Scientist: The target is a bacterial glyoxalase/fosfomycin resistance/dioxygenase domain-containing protein. Its site spans a helix, a neighbouring strand and nearby loops.

The target sequence is MTQPLDNIHHLALQVDDIEQSLSWYTSKFSCEIVYQDESWVLLKFSNISLALVLPNQHPSHFAVISENLEIYGLPKRHRDGTSSVYIKDPSGNNVEMLKLSELS

The starting minibinder, 86 residues long, is NEEFTEEEERRIRRQHRIFVRPQNEARRRIRAMGLSEEQREEAGRRIFRIFQRVMREFEANLRRQRENGEEEDIDWEGIFEDELNQ

Predicted starting complex, target first:
């Protein structure tokens, strides 16, 4: 049995202003908010999600869903109940290994 | 004093989640209107500012409940929806 392909959960773009960017994206694209606060937003598209983040919060990155973060490093728990570990590819691009919330 | 406890932070996150539905409904209505892109963007910014203000009121209420020990049964989603429909 071959291992199933991994799932990209989201891309994260650094934006200058959450309010302005959220309004721009939702006016141009048919997408839905999954999570929003004053410092970041997660938008759901049909296949993956797009995170809008402030530069002082997170680098640009994409996230891959993983059930076991410990093989990548020491997990950091987020306010939404998810956990993650950031790794870098050989070119220095950021990849977030993301564990989704368990039932809470 | 201004920091929230873990329980208060969970309640804040839950409230953010509750506000997702009315925000999405409001933004879908704007998208369906015959507005210019500039008008849609401005309407979207108004939605965000209402969200910010109502969340600040929610957070202030949490601090008041902590200080007084009283819990009010406030319909925050209804308040948010009412403002969005103005």
């Amino acid at each position: 049995m071959t291992q199933p392909l991994d799932n990209i959960h989201h891309l994260a773009l650094q934006v200058d202003d959450i309010e302005q960017s959220l309004s721009w994206y939702t006016s141009k694209f048919s997408c839905e908010i999954v999570y929003q606060d004053e410092s970041w937003v997660l938008l759901k598209f049909s296949n993956i999600s797009l995170a809008l983040v402030l530069p002082n919060q997170h680098p640009s990155h994409f996230a891959v869903i993983s059930e076991n973060l410990e093989i990548y490093g020491l997990p950091k728990r987020h306010r939404d109940g998810t956990s993650s570990v950031y790794i870098k590819d050989p070119s220095g691009n950021n990849v977030e290994m993301l564990k989704l919330s368990e039932l809470s | 004093n201004e920091e929230f406890t873990e329980e208060e932070e969970r309640r804040i996150r839950r409230q953010h989640r509750i506000f997702v539905r009315p925000q999405n409904e409001a933004r879908r209505r704007i998208r369906a209107m015959g507005l210019s892109e500039e008008q849609r963007e401005e309407a979207g910014r108004r939605i965000f500012r209402i969200f910010q203000r109502v969340m600040r009121e929610f957070e202030a209420n949490l601090r008041r409940q902590r200080e007084n020990g009283e819990e009010e049964d406030i319909d925050w989603e209804g308040i948010f929806e009412d403002e969005l429909n103005q």

How do they meet?

Colleague: All structures and outcomes here are computed, not measured. The binder's first helix follows the target strand from Glu32 to Asp37, while its second lies against the target helix around Glu19. Each round edits the best design so far, the incumbent.

Scientist: Round one makes R13M and E25R in the first helix. Binder Arg13 rests against target Arg79, and Glu25 has no lasting contact. What happens?

Colleague: The design ranks higher, so both edits stay. Met13 lies against target Tyr35, Arg25 finds no steady partner, and binder Arg27 gains a salt bridge to target Glu19. Removing a positive charge beside target Arg79 may help, though neither edit is tested alone.

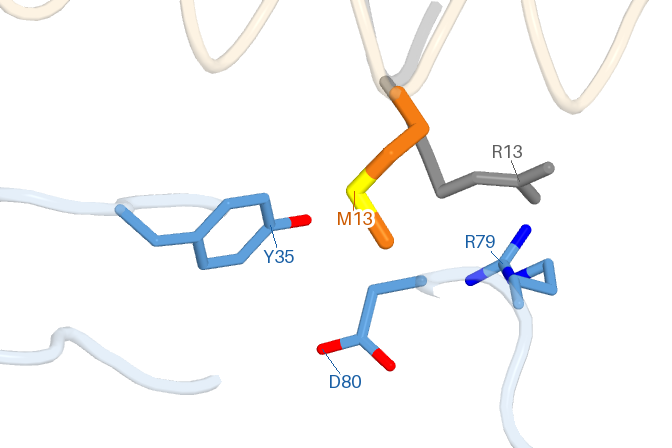
R13M is shown with the old side chain gray, the new one orange, and target Tyr35, Arg79 and Asp80 blue. Throughout, dashed lines are the polar contacts of just the one model drawn; only those that persist from model to model count as bonds in the text.

Scientist: What about E9D, R17L and R27A? Binder Glu9 pairs with target Arg79, Arg17 touches target Tyr35, and Arg27 meets target Glu19 and Leu22.

Colleague: It ranks far lower, with no reliable placement on the target. Alanine lacks arginine's charge and reach, which may matter, but the other edits could contribute.

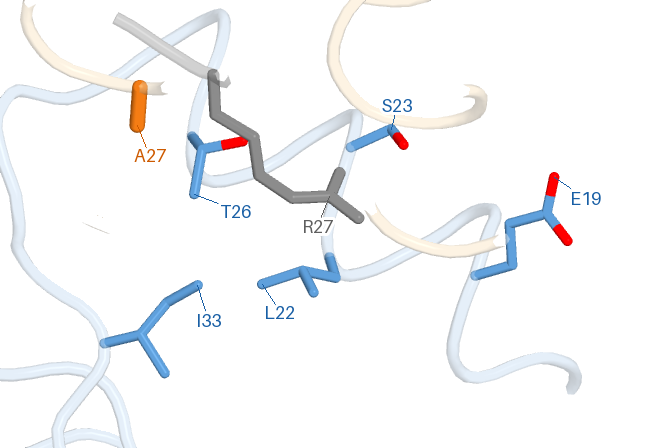
R27A appears with target Glu19, Leu22, Thr26 and Ile33.

Scientist: Next are M13L, N24A and R27K. Binder Met13 touches target Tyr35, Asn24 hydrogen-bonds to the backbone of target Ile33, and Arg27 pairs with target Glu19.

Colleague: The modelled interaction gets much weaker, and the binder's position is uncertain. Alanine cannot make asparagine's side-chain bond, and lysine keeps arginine's charge without its broad bonding tip. Either could be costly.

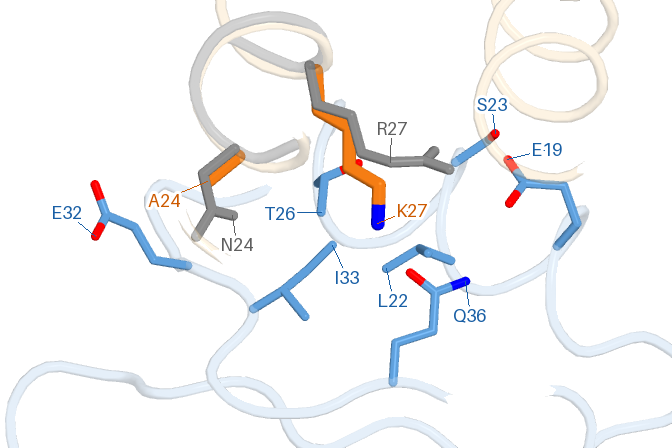
R27K and N24A are overlaid on the earlier pose beside target Glu19, Leu22, Glu32 and Ile33.

Scientist: And E9Y with G44N? Binder Glu9 pairs with target Arg79, while Gly44, in the second helix, grazes target Glu19 and Ser23.

Colleague: That ranks lower. Asn44 hydrogen-bonds to target Thr26 and Ser27, but Tyr9 has no steady partner, the binder shifts, and its Met13 and His16 leave target Tyr35. The new bonds may not repay the lost salt bridge and strand contacts.

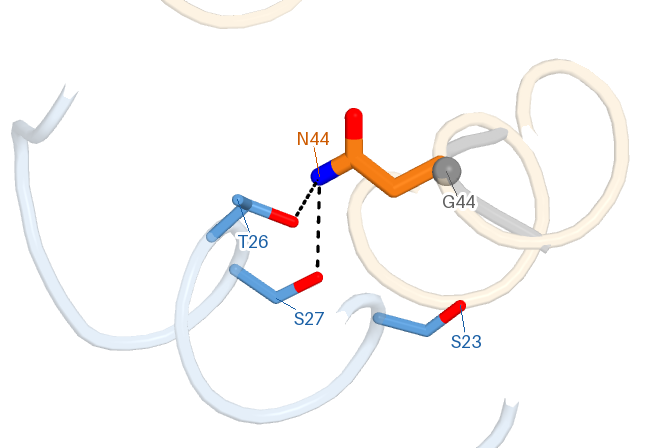
G44N is shown near target Ser23, Thr26 and Ser27, with the old binder overlaid on the new pose.

Scientist: How do N24Y and Q52K fare? Binder Asn24 sits against target Glu32 and Ile33, and Gln52 hydrogen-bonds to target Glu38.

Colleague: They rank far lower, and no dependable complex emerges. Tyrosine may be too bulky where asparagine reaches the strand backbone, although Q52K cannot be cleared of blame.

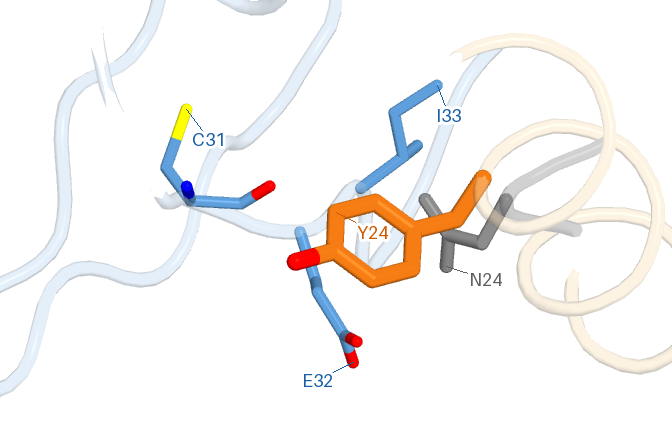
N24Y is overlaid on the earlier pose beside target Cys31, Glu32 and Ile33.

Scientist: Then come R27I and G44Y. Binder Arg27 contacts target Glu19 and Leu22, and Gly44 skims the same helix.

Colleague: The modelled interaction becomes much weaker, with no trustworthy arrangement. Isoleucine cannot form a salt bridge, and a ring replacing glycine could crowd the target helix.

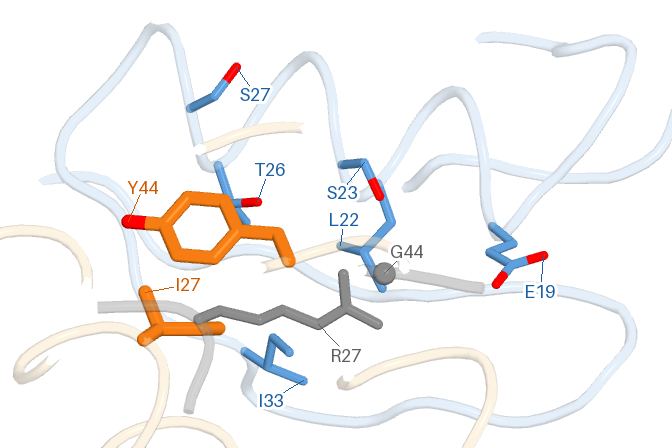
R27I and G44Y appear with target Glu19, Leu22, Ser23, Thr26 and Ser27.

Scientist: What of H16N and Q23M? Binder His16 lies against target Tyr35 and Asp37, while Gln23 touches target Ile33 and hydrogen-bonds to target Gln36.

Colleague: This pair ranks lower. Asn16 keeps the Tyr35 contact and bonds to the Gln36 backbone. Met23 touches Ile33 and Gln36 without a hydrogen bond, and binder Val20 leaves target Ile33 and Val34. Those losses may outweigh the new bond.

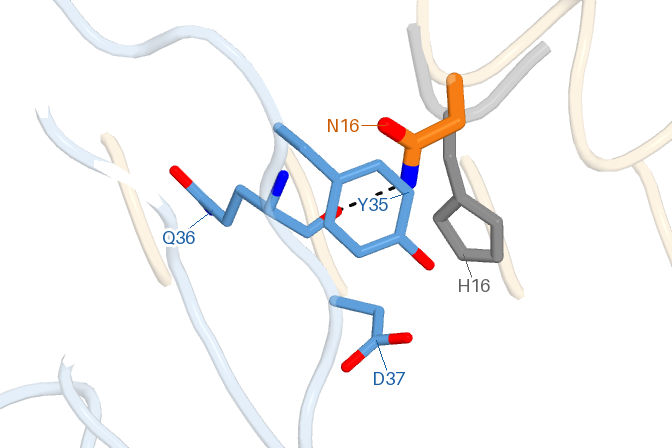
H16N is shown beside target Tyr35, Gln36 and Asp37.

Scientist: Consider R27L and R31H. Binder Arg27 meets target Glu19 and Leu22, and Arg31 bonds to the backbone of target Thr26 and Phe29.

Colleague: The design ranks lower and has no reliable placement. Both replacements are shorter and largely uncharged, so they may fail to reproduce the arginines' polar contacts.

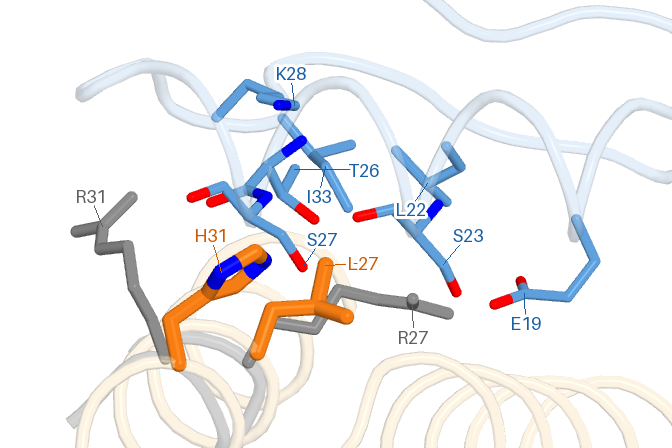
R31H and R27L are overlaid on the earlier pose near target Glu19, Leu22, Thr26 and Ser27.

Scientist: In the second helix, what do R40I and E41Q do? Binder Arg40 hydrogen-bonds to target Ser27, and Glu41 only brushes target Gln20 and Ser23.

Colleague: The modelled interaction gets stronger, making this the incumbent. Ile40 rests against target Ser27, while Gln41 takes over the hydrogen bond to it and touches target Trp24. Neutral side chains may settle better against this part of the helix, though the credit cannot be divided.

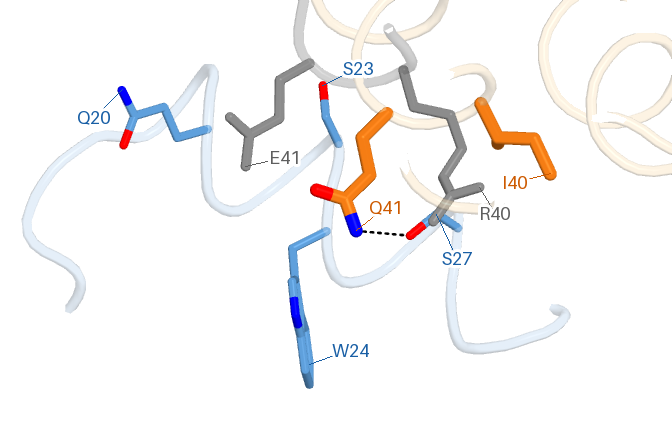
E41Q and R40I appear with target Gln20, Ser23, Trp24 and Ser27.

Scientist: Now take E9D and Q41E. Binder Glu9 pairs with target Arg79, and Gln41 has those contacts with target Trp24 and Ser27.

Colleague: It ranks lower. Asp9 keeps the salt bridge, whereas Glu41 turns to bond with target Gln20, and binder Glu37 leaves target Lys28. A looser hold on that end of the target helix may be the cost in this setting.

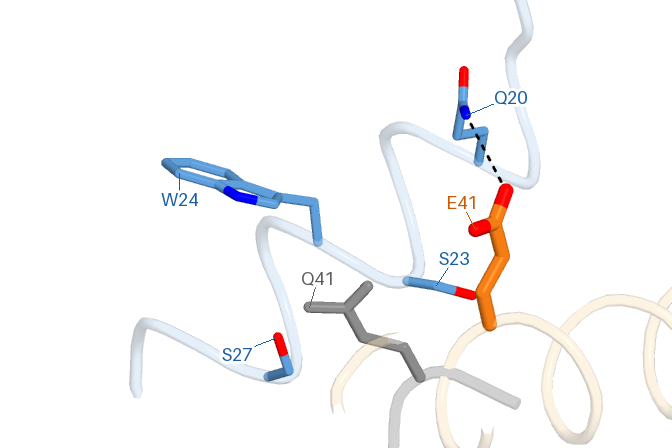
Q41E is shown among target Gln20, Ser23, Trp24 and Ser27.

Scientist: What if E9D comes with H16N and Q52M? Binder Glu9 pairs with target Arg79, His16 touches target Tyr35 and Asp37, and Gln52 touches target Glu38.

Colleague: That combination ranks higher, and all three carry forward. Asp9 nestles against Arg79 with the salt bridge intact, Asn16 bonds to the backbone of target Gln36, and Met52 spreads over Asp37 and Glu38. E9D and H16N each appear in a lower-ranked design too, so the accompanying edits seem to matter. Met52 may help, but it is not isolated.

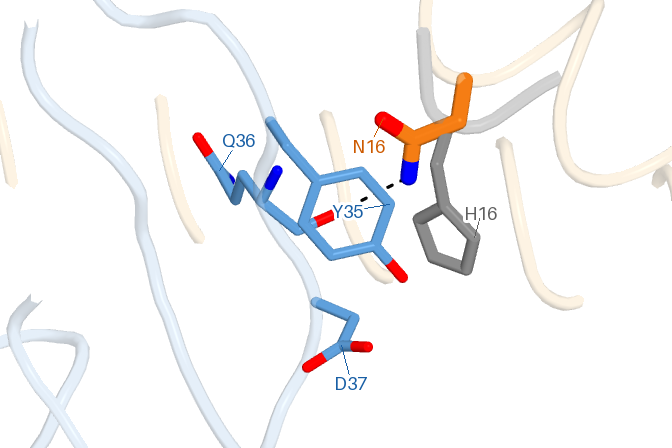
H16N appears next to target Tyr35, Gln36 and Asp37.

Scientist: How about N16G, V20M and R45K? Binder Asn16 contacts target Tyr35 and Gln36, Val20 covers target Ile33 and Val34, and Arg45 meets target Glu19 and Ser23.

Colleague: The ranking is essentially unchanged, so the incumbent stays. Gly16 has no steady contact, Met20 extends to target Gln36, and Lys45 still touches target Glu19. Added packing may offset the lost bonds.

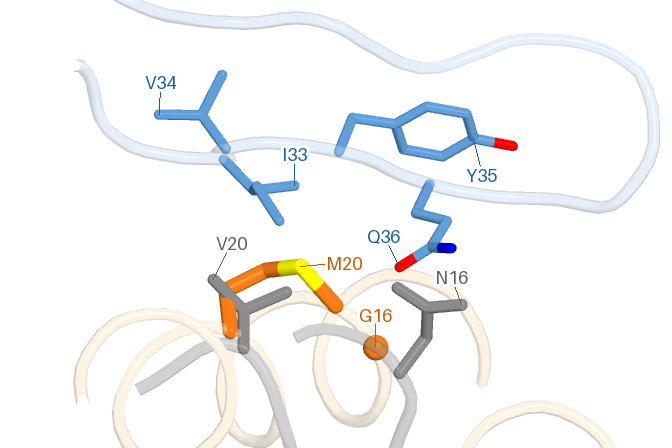
V20M and N16G are shown along target Ile33, Val34, Tyr35 and Gln36.

Scientist: Next come R31D, Q41E and F48R. Binder Arg31 bonds to the backbone of target Ser27, Gln41 meets target Ser23, Trp24 and Ser27, and Phe48 lies on target Ile18, Glu19 and Gln36.

Colleague: The modelled interaction strengthens, and this becomes the incumbent. Arg48 still lies on Ile18 and Glu19 but adds hydrogen bonds to target Gln36 and the Asp37 backbone. Asp31 touches target Ser27. Glu41 sits near the like charge of target Asp17, which pairs with binder Arg45. Arginine plausibly suits this acidic patch by combining a long stem for packing with a positive, bonding tip, though the three edits share the result.

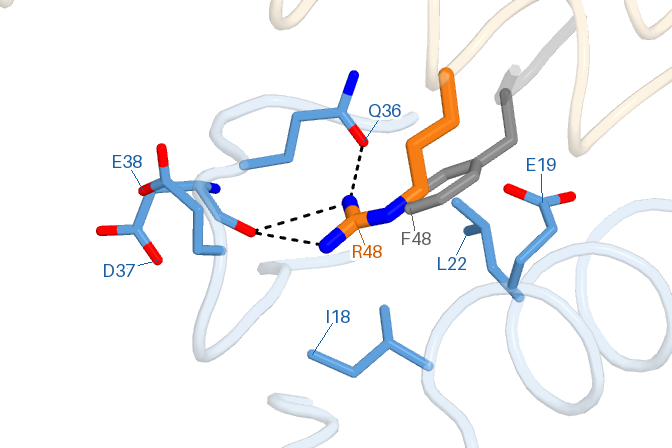
F48R appears with target Ile18, Glu19, Gln36, Asp37 and Glu38.

Scientist: What follows from D31R and R48F? Binder Asp31 touches target Ser27, and Arg48 links the target's helix and strand as just described.

Colleague: The design ranks far lower. Arg31 still touches Ser27, and Phe48 contacts target Ile18, Glu19 and Gln36 without hydrogen bonds. Binder Arg27 also loses its salt bridge. With Glu41 present, Asp31 and Arg48 matter as a pair, and the contacts point more toward Arg48.

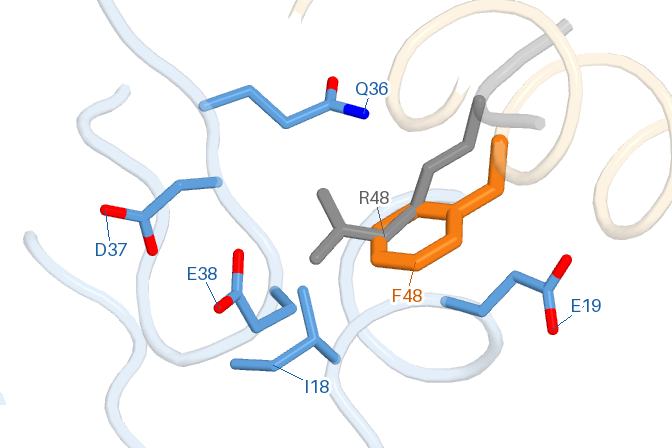
R48F is shown beside target Ile18, Glu19, Gln36, Asp37 and Glu38.

Scientist: Suppose D31R and R48F, replacing those same contacts, come with F80Y. Binder Phe80, in the third helix, has no lasting target contact.

Colleague: This ranks lower than the incumbent. Phe48 again lacks arginine's bonds, a likely cost, and Arg31 only skims the target from Thr26 to Ser30. Tyr80 finds no partner, so the contacts do not explain the smaller drop.

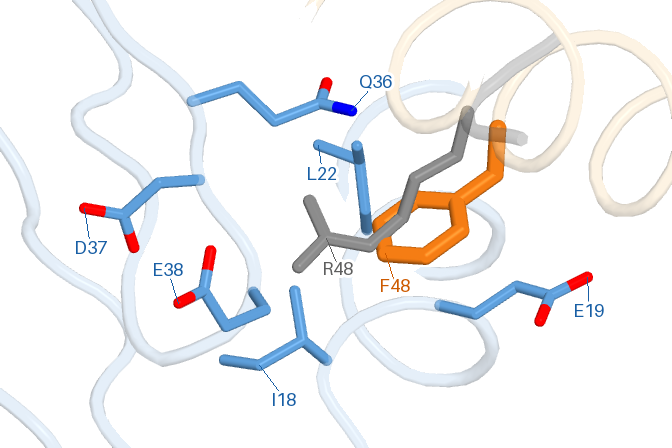
R48F appears among target Ile18, Glu19, Leu22, Gln36 and Asp37.

Scientist: And E6W, R17L and R48S? Binder Glu6 grazes target Arg77, Arg17 grazes target Val34, and Arg48 contacts target Ile18, Glu19, Gln36 and Asp37.

Colleague: A much weaker modelled interaction results. Ser48 hydrogen-bonds to Glu19 and Gln36 but misses Ile18 and the Asp37 backbone, suggesting that reach matters alongside polarity. Trp6 and Leu17 make no steady contact, though they may contribute, as binder Met13 also leaves target Asp80.

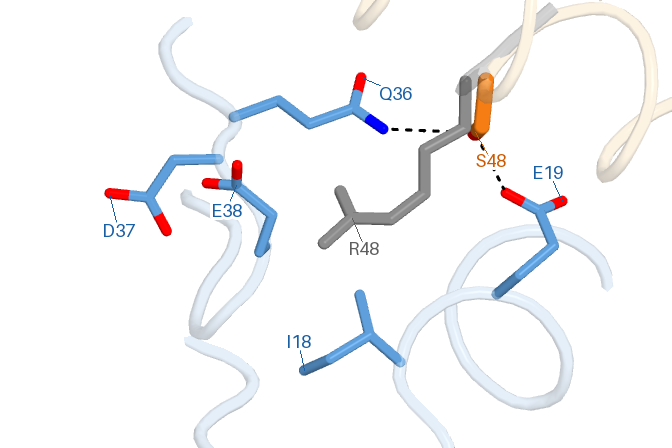
R48S is shown with target Ile18, Glu19, Gln36, Asp37 and Glu38.

Scientist: What about I12G and N16D? Binder Ile12 leans on target Arg79, and Asn16 touches target Tyr35 and bonds to the Gln36 backbone.

Colleague: They rank far lower, leaving the placement uncertain. Glycine removes packing and can destabilise a helix, while aspartate lacks asparagine's hydrogen-bond donor and could repel target Asp37. Either might explain it.

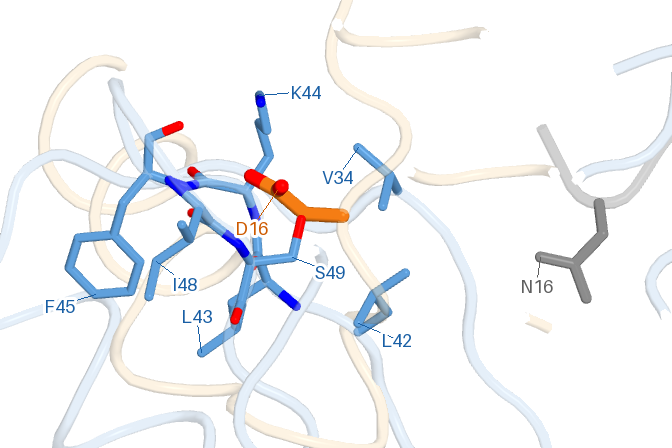
N16D is overlaid on the earlier pose, with target Val34, Leu42, Leu43, Lys44 and Phe45 drawn.

Scientist: Which design is best overall?

Colleague: The incumbent from round thirteen, which ranks far higher than the start. It carries E9D, R13M, H16N, E25R, R31D, R40I, F48R and Q52M, with position 41 back at glutamate.

Its sequence is NEEFTEEEDRRIMRQNRIFVRPQNRARRRIDAMGLSEEQIEEAGRRIRRIFMRVMREFEANLRRQRENGEEEDIDWEGIFEDELNQ

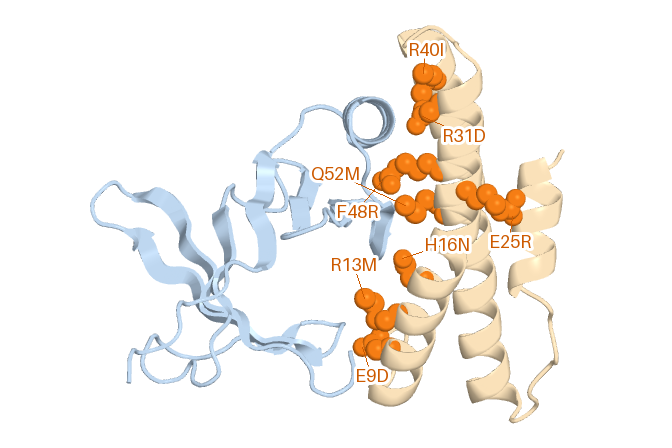
The final complex shows the target in pale blue and the binder in pale orange, with side chains that differ from the start as orange spheres.

Scientist: What does this target want from a binder?

Colleague: The predictions favor a first helix that mixes amides and nonpolar side chains along the target strand. Binder Asn16 and Asn24 bond to its backbone and Gln23 to target Gln36, while Met13 and Val20 cover target Ile33 to Tyr35. Target Arg79 is met by an acid at binder position 9 and by Ile12.

They also favor long, positive side chains facing the acidic patch. Binder Arg27 pairs with target Glu19, Arg45 pairs with target Asp17, and Arg48 spans target Ile18 to Asp37, with binder Phe51 and Met52 packing nearby.

Because the edits come in groups, the warnings are inferences. The predictions disfavor replacing binder Arg27 or Asn24, enlarging Gly44, swapping Arg48 for phenylalanine or serine, and combining glycine at 12 with an acid at 16.